The starting design is an 80-residue minibinder that lays two helices against a Gp49-like protein (family PF05973) from Candidatus Woesebacteria. All structures here are models, and each verdict on binding is a prediction drawn from them, not a measurement.

Target: MGDFEISRAWPNQNLVTQLTNKPMPPINNHYMKWKVIAYESARKEKLVKDFIKSLENETRSKVGRLISLLQIHGNLLRMPYSKKITKDIFELRIRGVDEIRIFYAFGKGKVIYLLHGFKKKSQKTSIREIIIAEKRLKEALDKV

Starting design: GLTLEEKIRLARILLARYARYYAMLEKAIEKYERDGSEKTMRLIETLYIKIGNLEIPILKLLKEIERDQERERRERGEDR

Modelled complex:
């Protein structure tokens, strides 16, 4: 809820209104890019990064491109690349030979936590994967 | 460098282009929701990139315009 408000408004709104005389779509302030943080366990295990490294080269390259788009667009990234799963959890969607999902969430100060990556095995979203992401989000937010 | 008037004219051009790409993005997303085609997905990716590439120069230019306008205001009305 709050992260949409942080990223939607033009920092120069009065000037933009004067120049365009019409509603403008939202913008991210690219002077302050989104900071992407991959989840690490209490034992410093890089579970999300290791999952991404385990992918075939073509799939890993696609994941990298989509994480880059997420870093640029943040909460403005939408379908087909992003879907809201719960109140707090979003799904980055990578299609291809394998169907890859990366659950992520927003934190304070233009932060994006990458929480959990997995190969989608069925058309239904597994509640187990969601529970993992929610637990990891709680851990990440408690450290702040 | 550019005069204030030239900066304003350029900003209008870039903002119009930004709005056009964003409208194309919205239309492409709606199309993809119906057909799921790989071609439409590639267009969406391209449009996100084009939009992102415009944001930086637009924001820089708007900041310069605000700075130039503030300078002119101070030169005219320092007592205000």
């Amino acid at each position: 809820m709050g992260d949409f408000e942080i990223s939607r408004a033009w920092p120069n709104q009065n000037l933009v209104t004067q120049l365009t005389n019409k509603p403008m779509p939202p913008i991210n302030n690219h002077y302050m890019k989104w900071k992407v943080i991959a989840y690490e366990s209490a034992r410093k295990e890089k579970l999300v990064k290791d999952f991404i490294k385990s992918l075939e080269n073509e799939t890993r390259s696609k994941v990298g491109r989509l994480i880059s788009l997420l870093q640029i667009h943040g909460n403005l990234l939408r379908m087909p690349y992003s879907k809201k799963i719960t109140k707090d959890i979003f799904e980055l969607r990578i299609r291809g030979v394998d169907e890859i999902r990366i659950f992520y969430a927003f934190g304070k100060g233009k932060v994006i936590y990458l929480l959990h990556g997995f190969k989608k095995k069925s058309q239904k979203t597994s509640i187990r994967e969601i529970i993992i992401a929610e637990k990891r989000l709680k851990e990440a937010l408690d450290k702040v | 460098g550019l005069t204030l008037e030239e900066k304003i004219r350029l900003a209008r051009i870039l903002l119009a282009r930004y709005a056009r790409y964003y409208a194309m993005l919205e239309k492409a997303i709606e199309k993809y929701e119906r057909d799921g085609s790989e071609k439409t997905m590639r267009l969406i990716e391209t449009l996100y990139i084009k939009i992102g590439n415009l944001e930086i120069p637009i924001l820089k230019l708007l900041k310069e315009i605000e700075r130039d306008q503030e300078r002119e205001r101070r030169e005219r009305g320092e007592d205000r």

The binder's first helix lies along target L19, M24 and P25. Its second runs from target Y81 and R65, past H73, to W10. Each trial makes replacements in the parent sequence, the best design so far.

Problem: Trial 1 makes Y18T, Y48Q and L62N. Binder Y18 and L62 touch target W10, while Y48 nestles among target L69, H73, L77 and Y81. Would dropping this variant mean missing a better binder?

Solution: No, drop it; predicted binding declines sharply. No reliable pose emerges, perhaps because three large side chains give way to smaller polar ones.

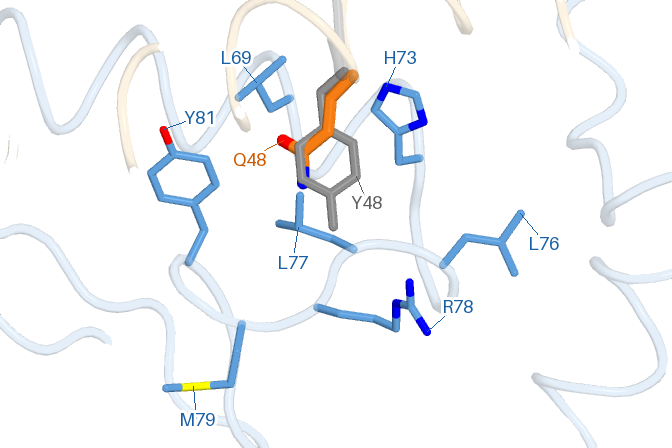
Y48Q overlaid on the parent's pose near target L69, H73 and Y81, with the old side chain gray, the new one orange and target residues blue. Only one of the repeated predictions is pictured each time, with dashes for its possible hydrogen bonds; the description keeps to bonds found in a majority of the models.

Problem: Trial 2 makes E55Y, where the glutamate touches target I27 and hydrogen-bonds to H30. Does predicted binding drop?

Solution: No, it climbs. Tyrosine meets target I27, N28, I72 and H73, hydrogen-bonding to H73. Its ring probably covers nonpolar surface better while still offering a polar tip. E55Y joins the parent sequence.

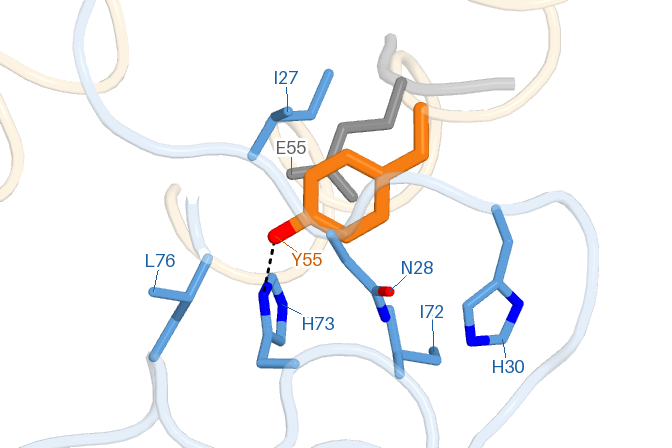
E55Y near target I27, H30, I72 and H73.

Problem: Trial 3 combines A19M, I29E and Y48T. Binder A19 rests on target M24, I29 grazes R78 and M79, and Y48 fills the site beside H73. What is the expected effect?

Solution: Binding is expected to diminish greatly, and no dependable pose forms. Losing Y48 is a suspect, though it is not isolated.

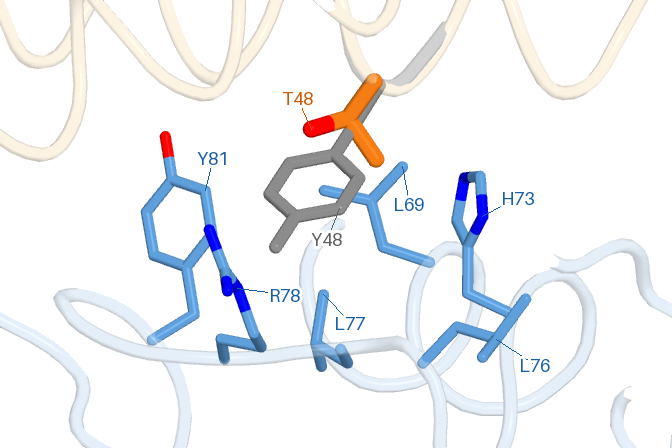
Y48T overlaid on the parent's pose near target L69, H73 and Y81.

Problem: Trial 4 makes E26Q, at a glutamate salt-bridged to target R78. Would skipping it forfeit a better binder?

Solution: No, it is predicted to bind about the same. Glutamine makes no lasting contact, so the bridge seems to contribute little. The parent keeps E26.

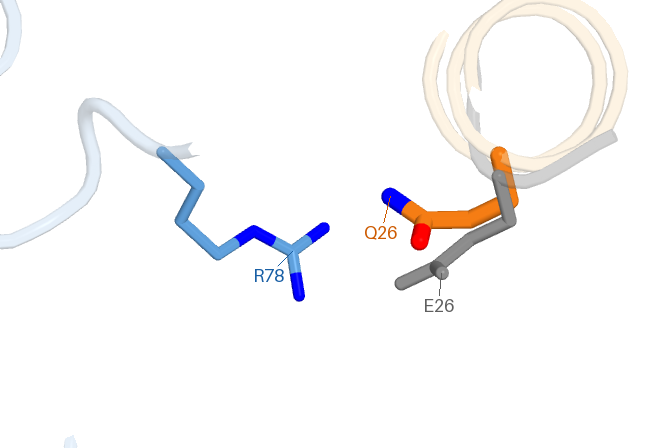
E26Q beside target R78.

Problem: Trial 5 makes I29M, M41D and L59I. Binder I29 brushes target R78, M41 lies on P80, Y81 and R95, and L59 touches P11, I27 and N29 through Y31. Does modeled binding fall?

Solution: No, it rises, and all three carry forward. M29 settles on target R78, while I59 retains most of leucine's neighbors. D41 forms a salt bridge with target K62 and hydrogen-bonds to Y81. A negative charge plausibly suits this basic patch, but the credit cannot be divided.

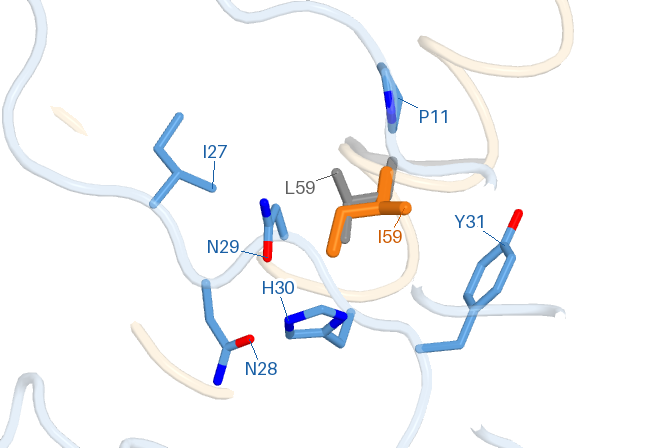
L59I near target P11, N29, H30 and Y31.

Problem: Trial 6 makes Y18W, I56F and I59A. Binder Y18 hydrogen-bonds to the backbone of target P26, I56 skims Y31, and I59 contacts P11 and N29 through Y31. What effect is expected?

Solution: Binding is expected to weaken. F56 leans on target Y31, but W18 loses the hydrogen bond and A59 reaches only N29. Those losses may outweigh the gain.

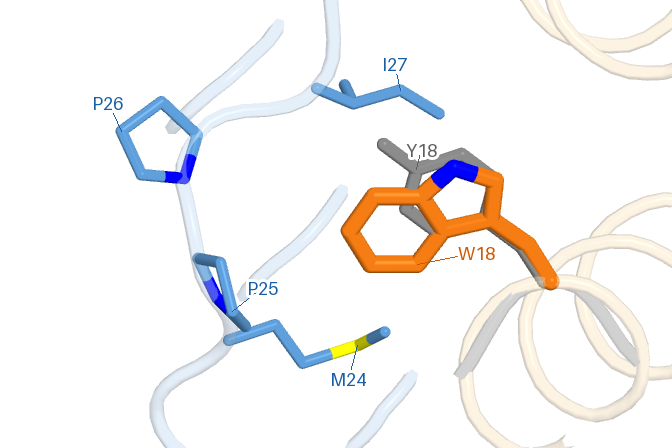
Y18W near target M24, P25, P26 and I27.

Problem: Trial 7 makes Q69W, where glutamine only grazes target L15. Would discarding it cost us a better binder?

Solution: No, predicted binding is similar, so the parent stands. Tryptophan lies against target L15 and Q18, while binder G36 loses a backbone hydrogen bond to target R95. Added contact need not bring added benefit.

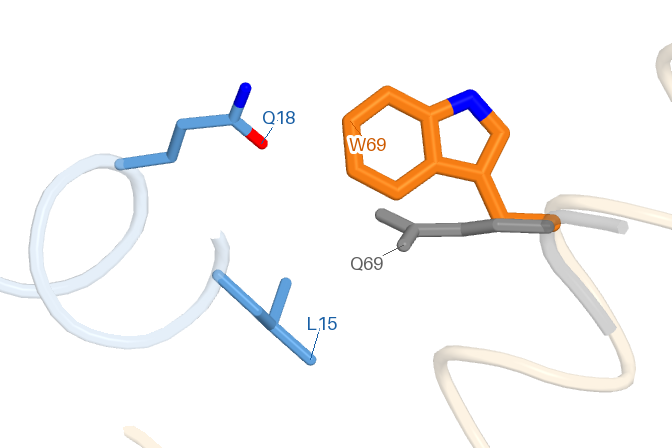
Q69W beside target L15 and Q18.

Problem: Trial 8 combines I8F, I56F and Q69W. Binder I8 touches target L19, while I56 and Q69 brush Y31 and L15, respectively. Does predicted binding drop?

Solution: No, it improves, and all three enter the parent sequence. F8 rests on target W10, and binder L62 gains target V16, although R12 loses its hydrogen bond to target L19. F56 and W69 make only glancing contact. Aromatic packing by F8 is a plausible cause, but it is not tested alone.

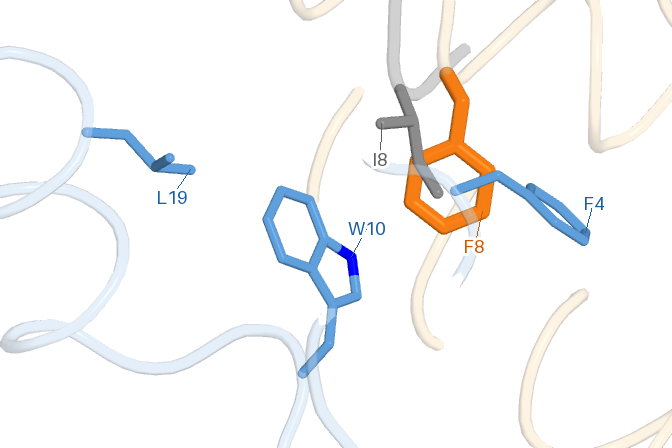
I8F near target F4, W10 and L19.

Problem: Trial 9 makes L15A, at a binder leucine lying on target T20 and M24. What should we expect?

Solution: Little effect on binding is expected, and the leucine stays. Alanine touches target V16 and L19, and binder I58 and W69 pick up contacts, which may compensate.

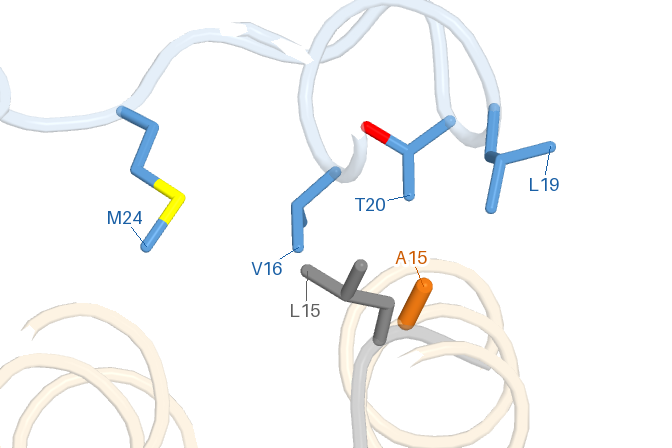
L15A near target V16, L19, T20 and M24.

Problem: Trial 10 makes Y32V, I44Q and E66I. Binder Y32 touches target P80 and hydrogen-bonds to R95, I44 covers P80 and Y81, and E66 meets P11. Would dropping this set mean missing a better binder?

Solution: No, drop it; predicted binding plunges, with no trustworthy pose. Disturbing both residues around target P80 may be responsible.

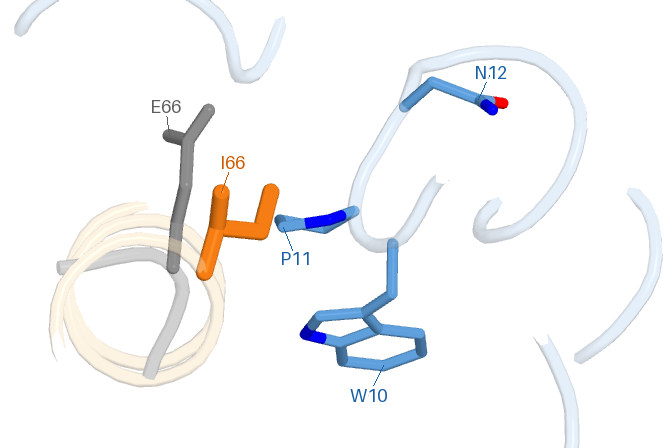
E66I overlaid on the parent's pose near target W10, P11 and N12.

Problem: Trial 11 makes R12K, Y18Q and Y55L. Binder R12 now has no stable partner. Y18 touches target T20 and M24 and hydrogen-bonds to the P23 backbone, while Y55 spans P25, Y31, I72 and H73. Does modeled binding fall?

Solution: Yes, steeply. K12 grazes target L19, Q18 disengages, and L55 keeps only Y31. Losing both tyrosines' rings and hydrogen bonds is the likely cost.

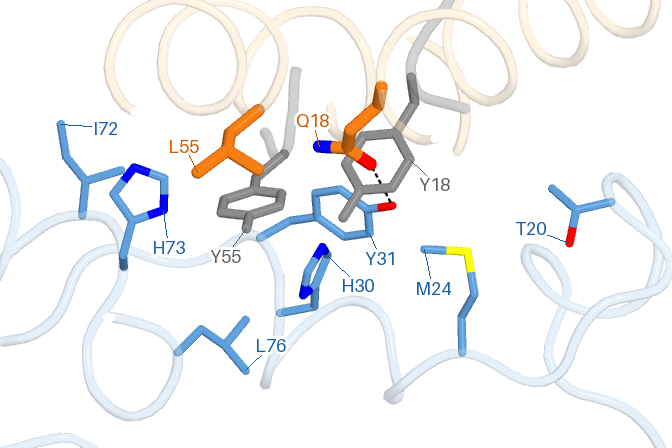
Y55L and Y18Q near target T20, M24, Y31 and H73.

Problem: Trial 12 makes I51R, F56L and L62R. Binder I51 touches target H73, F56 skims Y31, and L62 sits on W10 and V16. What is the expected effect?

Solution: Binding is expected to diminish greatly. R51 still meets target H73, but L56 loses contact and R62 only brushes W10. A charged side chain probably suits that nonpolar patch poorly.

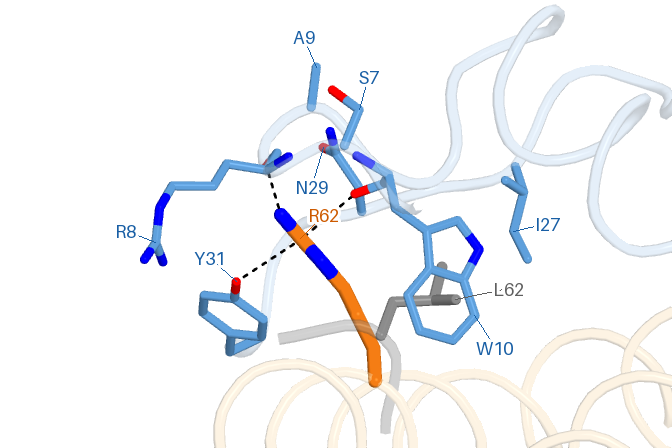
L62R near target R8, W10 and I27.

Problem: Trial 13 makes M29I, Y55S and I59L. Binder M29 touches target R78, Y55 hydrogen-bonds to H73, and I59 contacts I27 and Y31. Would leaving it out forfeit a better binder?

Solution: No, predicted binding declines. I29 keeps target R78 and L59 broadens its contacts, but S55 touches only I27. Serine seems too short to stand in for tyrosine.

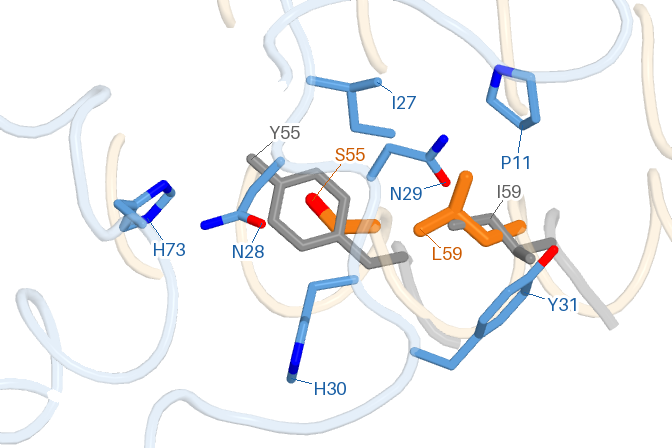
I59L and Y55S near target I27, N29, Y31 and H73.

Problem: Trial 14 makes Y48N, G52A and Y55S. Both tyrosines engage target H73, Y48 also hydrogen-bonds to the R78 backbone, and G52 grazes I72 and H73. Does predicted binding drop?

Solution: Yes, drastically, and no credible pose remains. Removing both rings around target H73 probably unseats the helix; alanine's role is unknown.

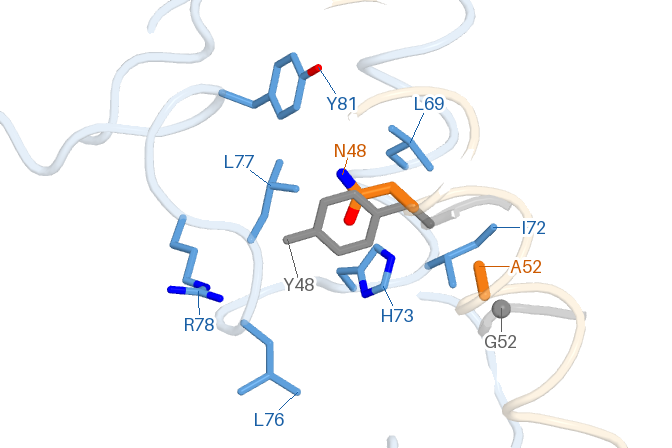
Y48N and G52A overlaid on the parent's pose near target I72, H73 and L77.

Problem: Trial 15 makes F8Y, F56Y and E66M, at residues that touch target W10, graze Y31 and touch P11, respectively. What effect is expected?

Solution: Essentially none, so the parent is retained. Y8 shifts to target I6 and S7 and hydrogen-bonds to the A9 backbone, Y56 rests on Y31, and M66 covers W10 and P11. Binder L62 loses target W10 and V16, perhaps canceling these gains.

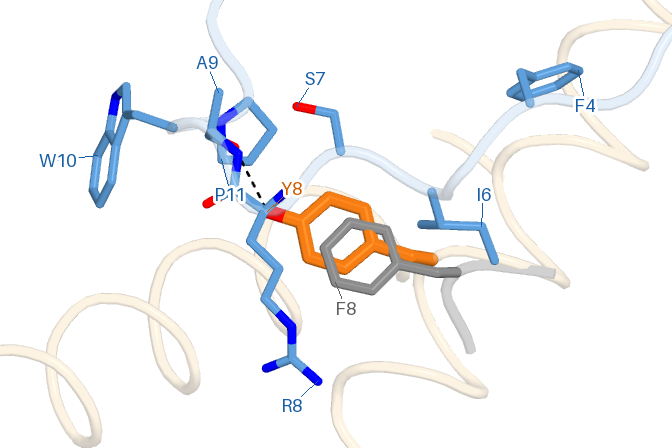
F8Y near target I6, S7, A9 and W10.

Problem: Trial 16 makes A19Y, Y22Q and Y55A. Binder A19 touches target T20, Y22 lies on K22 and P23, and Y55 reaches I72 and H73. Would dropping it mean missing a better binder?

Solution: No, modeled binding weakens. Y19 adds target K22, P25 and a hydrogen bond to the P23 backbone, but Q22 disengages and A55 touches only I27. One new ring apparently cannot repay the two removed.

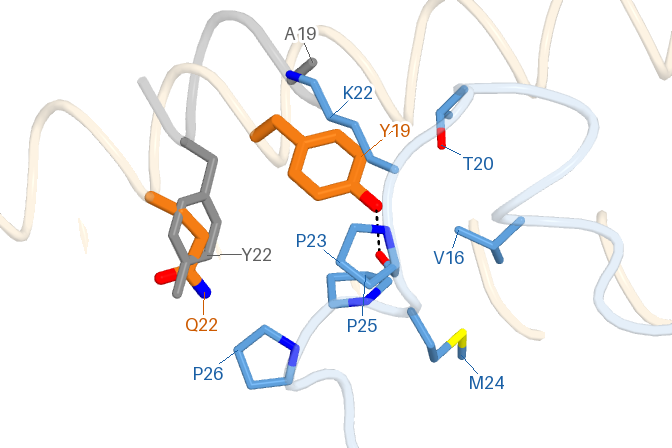
A19Y and Y22Q near target T20, K22, P23 and P25.

Problem: Trial 17 makes F8K, Y32F and Y48E. Binder F8 rests on target W10, Y32 hydrogen-bonds to R95, and Y48 sits among L69, H73, L77 and Y81. Does predicted binding fall?

Solution: Yes, severely, and the model finds no reliable pose. Placing charges at two largely nonpolar sites is a likely cause, though Y32's lost hydroxyl may contribute.

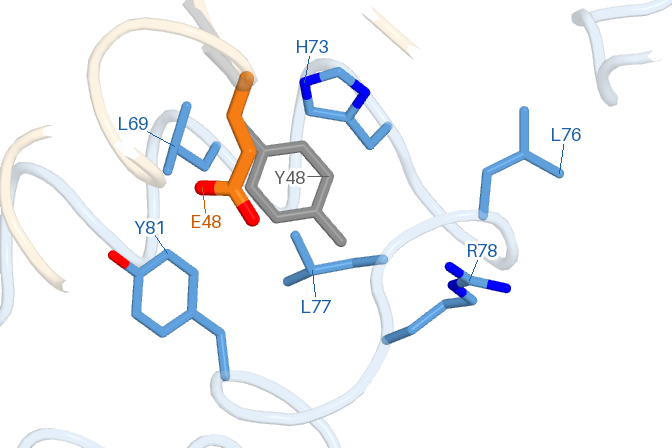
Y48E overlaid on the parent's pose near target L69, L77 and Y81.

Problem: Trial 18 makes R12K alone, at an arginine with no persistent target contact. What is the expected effect?

Solution: Binding is expected to stay about the same, and the parent is unchanged. Lysine finds no steady partner either, which suggests the larger loss in trial 11 comes from replacing the tyrosines.

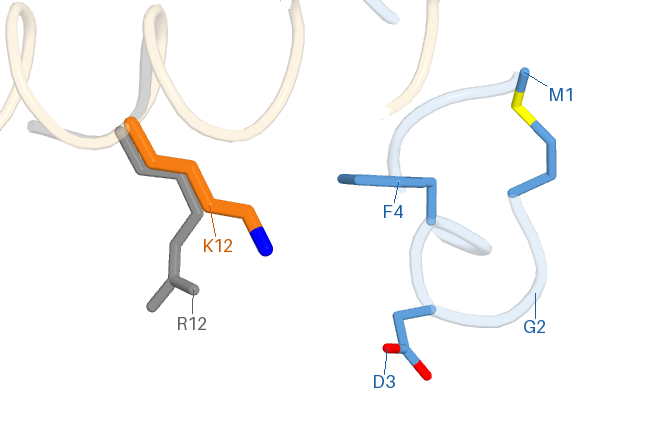
R12K near target M1, G2, D3 and F4.

The best design comes from trial 8 and carries I8F, I29M, M41D, E55Y, I56F, L59I and Q69W. It is predicted to bind far better than the start, with a confidently modeled interface.

Final design: GLTLEEKFRLARILLARYARYYAMLEKAMEKYERDGSEKTDRLIETLYIKIGNLYFPIIKLLKEIERDWERERRERGEDR

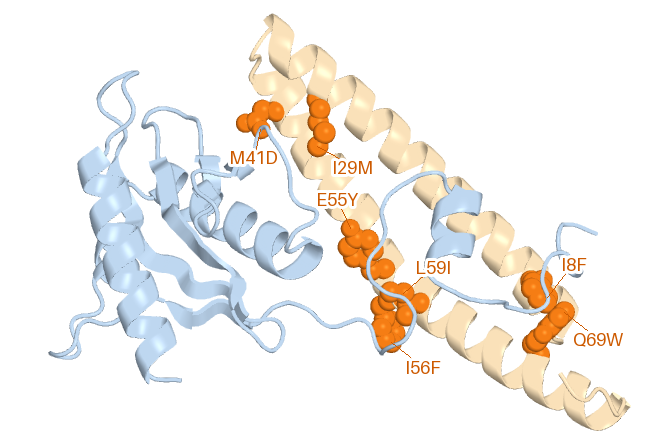
The final complex, with the target pale blue, the binder pale orange and side chains that differ from the start as orange spheres.

The predictions favor tyrosines at binder positions 48 and 55, pairing broad rings with hydrogen bonds around target H73. Y55 is the one gain shown in isolation. Every variant lacking Y48 loses its pose, though always alongside other replacements.

With less certainty, they favor Y18 along the target's proline-rich loop, Y32 and I44 over target P80, nonpolar F8 and L62 on target W10, and a bulky aliphatic residue at binder position 59. Acidic D41 and E45 complement target K62 and R65. Binder positions 12, 15, 26 and 69 tolerate the single replacements tried. The models argue against trading the interface tyrosines for small or polar side chains, and against putting charge on the nonpolar patches around target W10 and L69.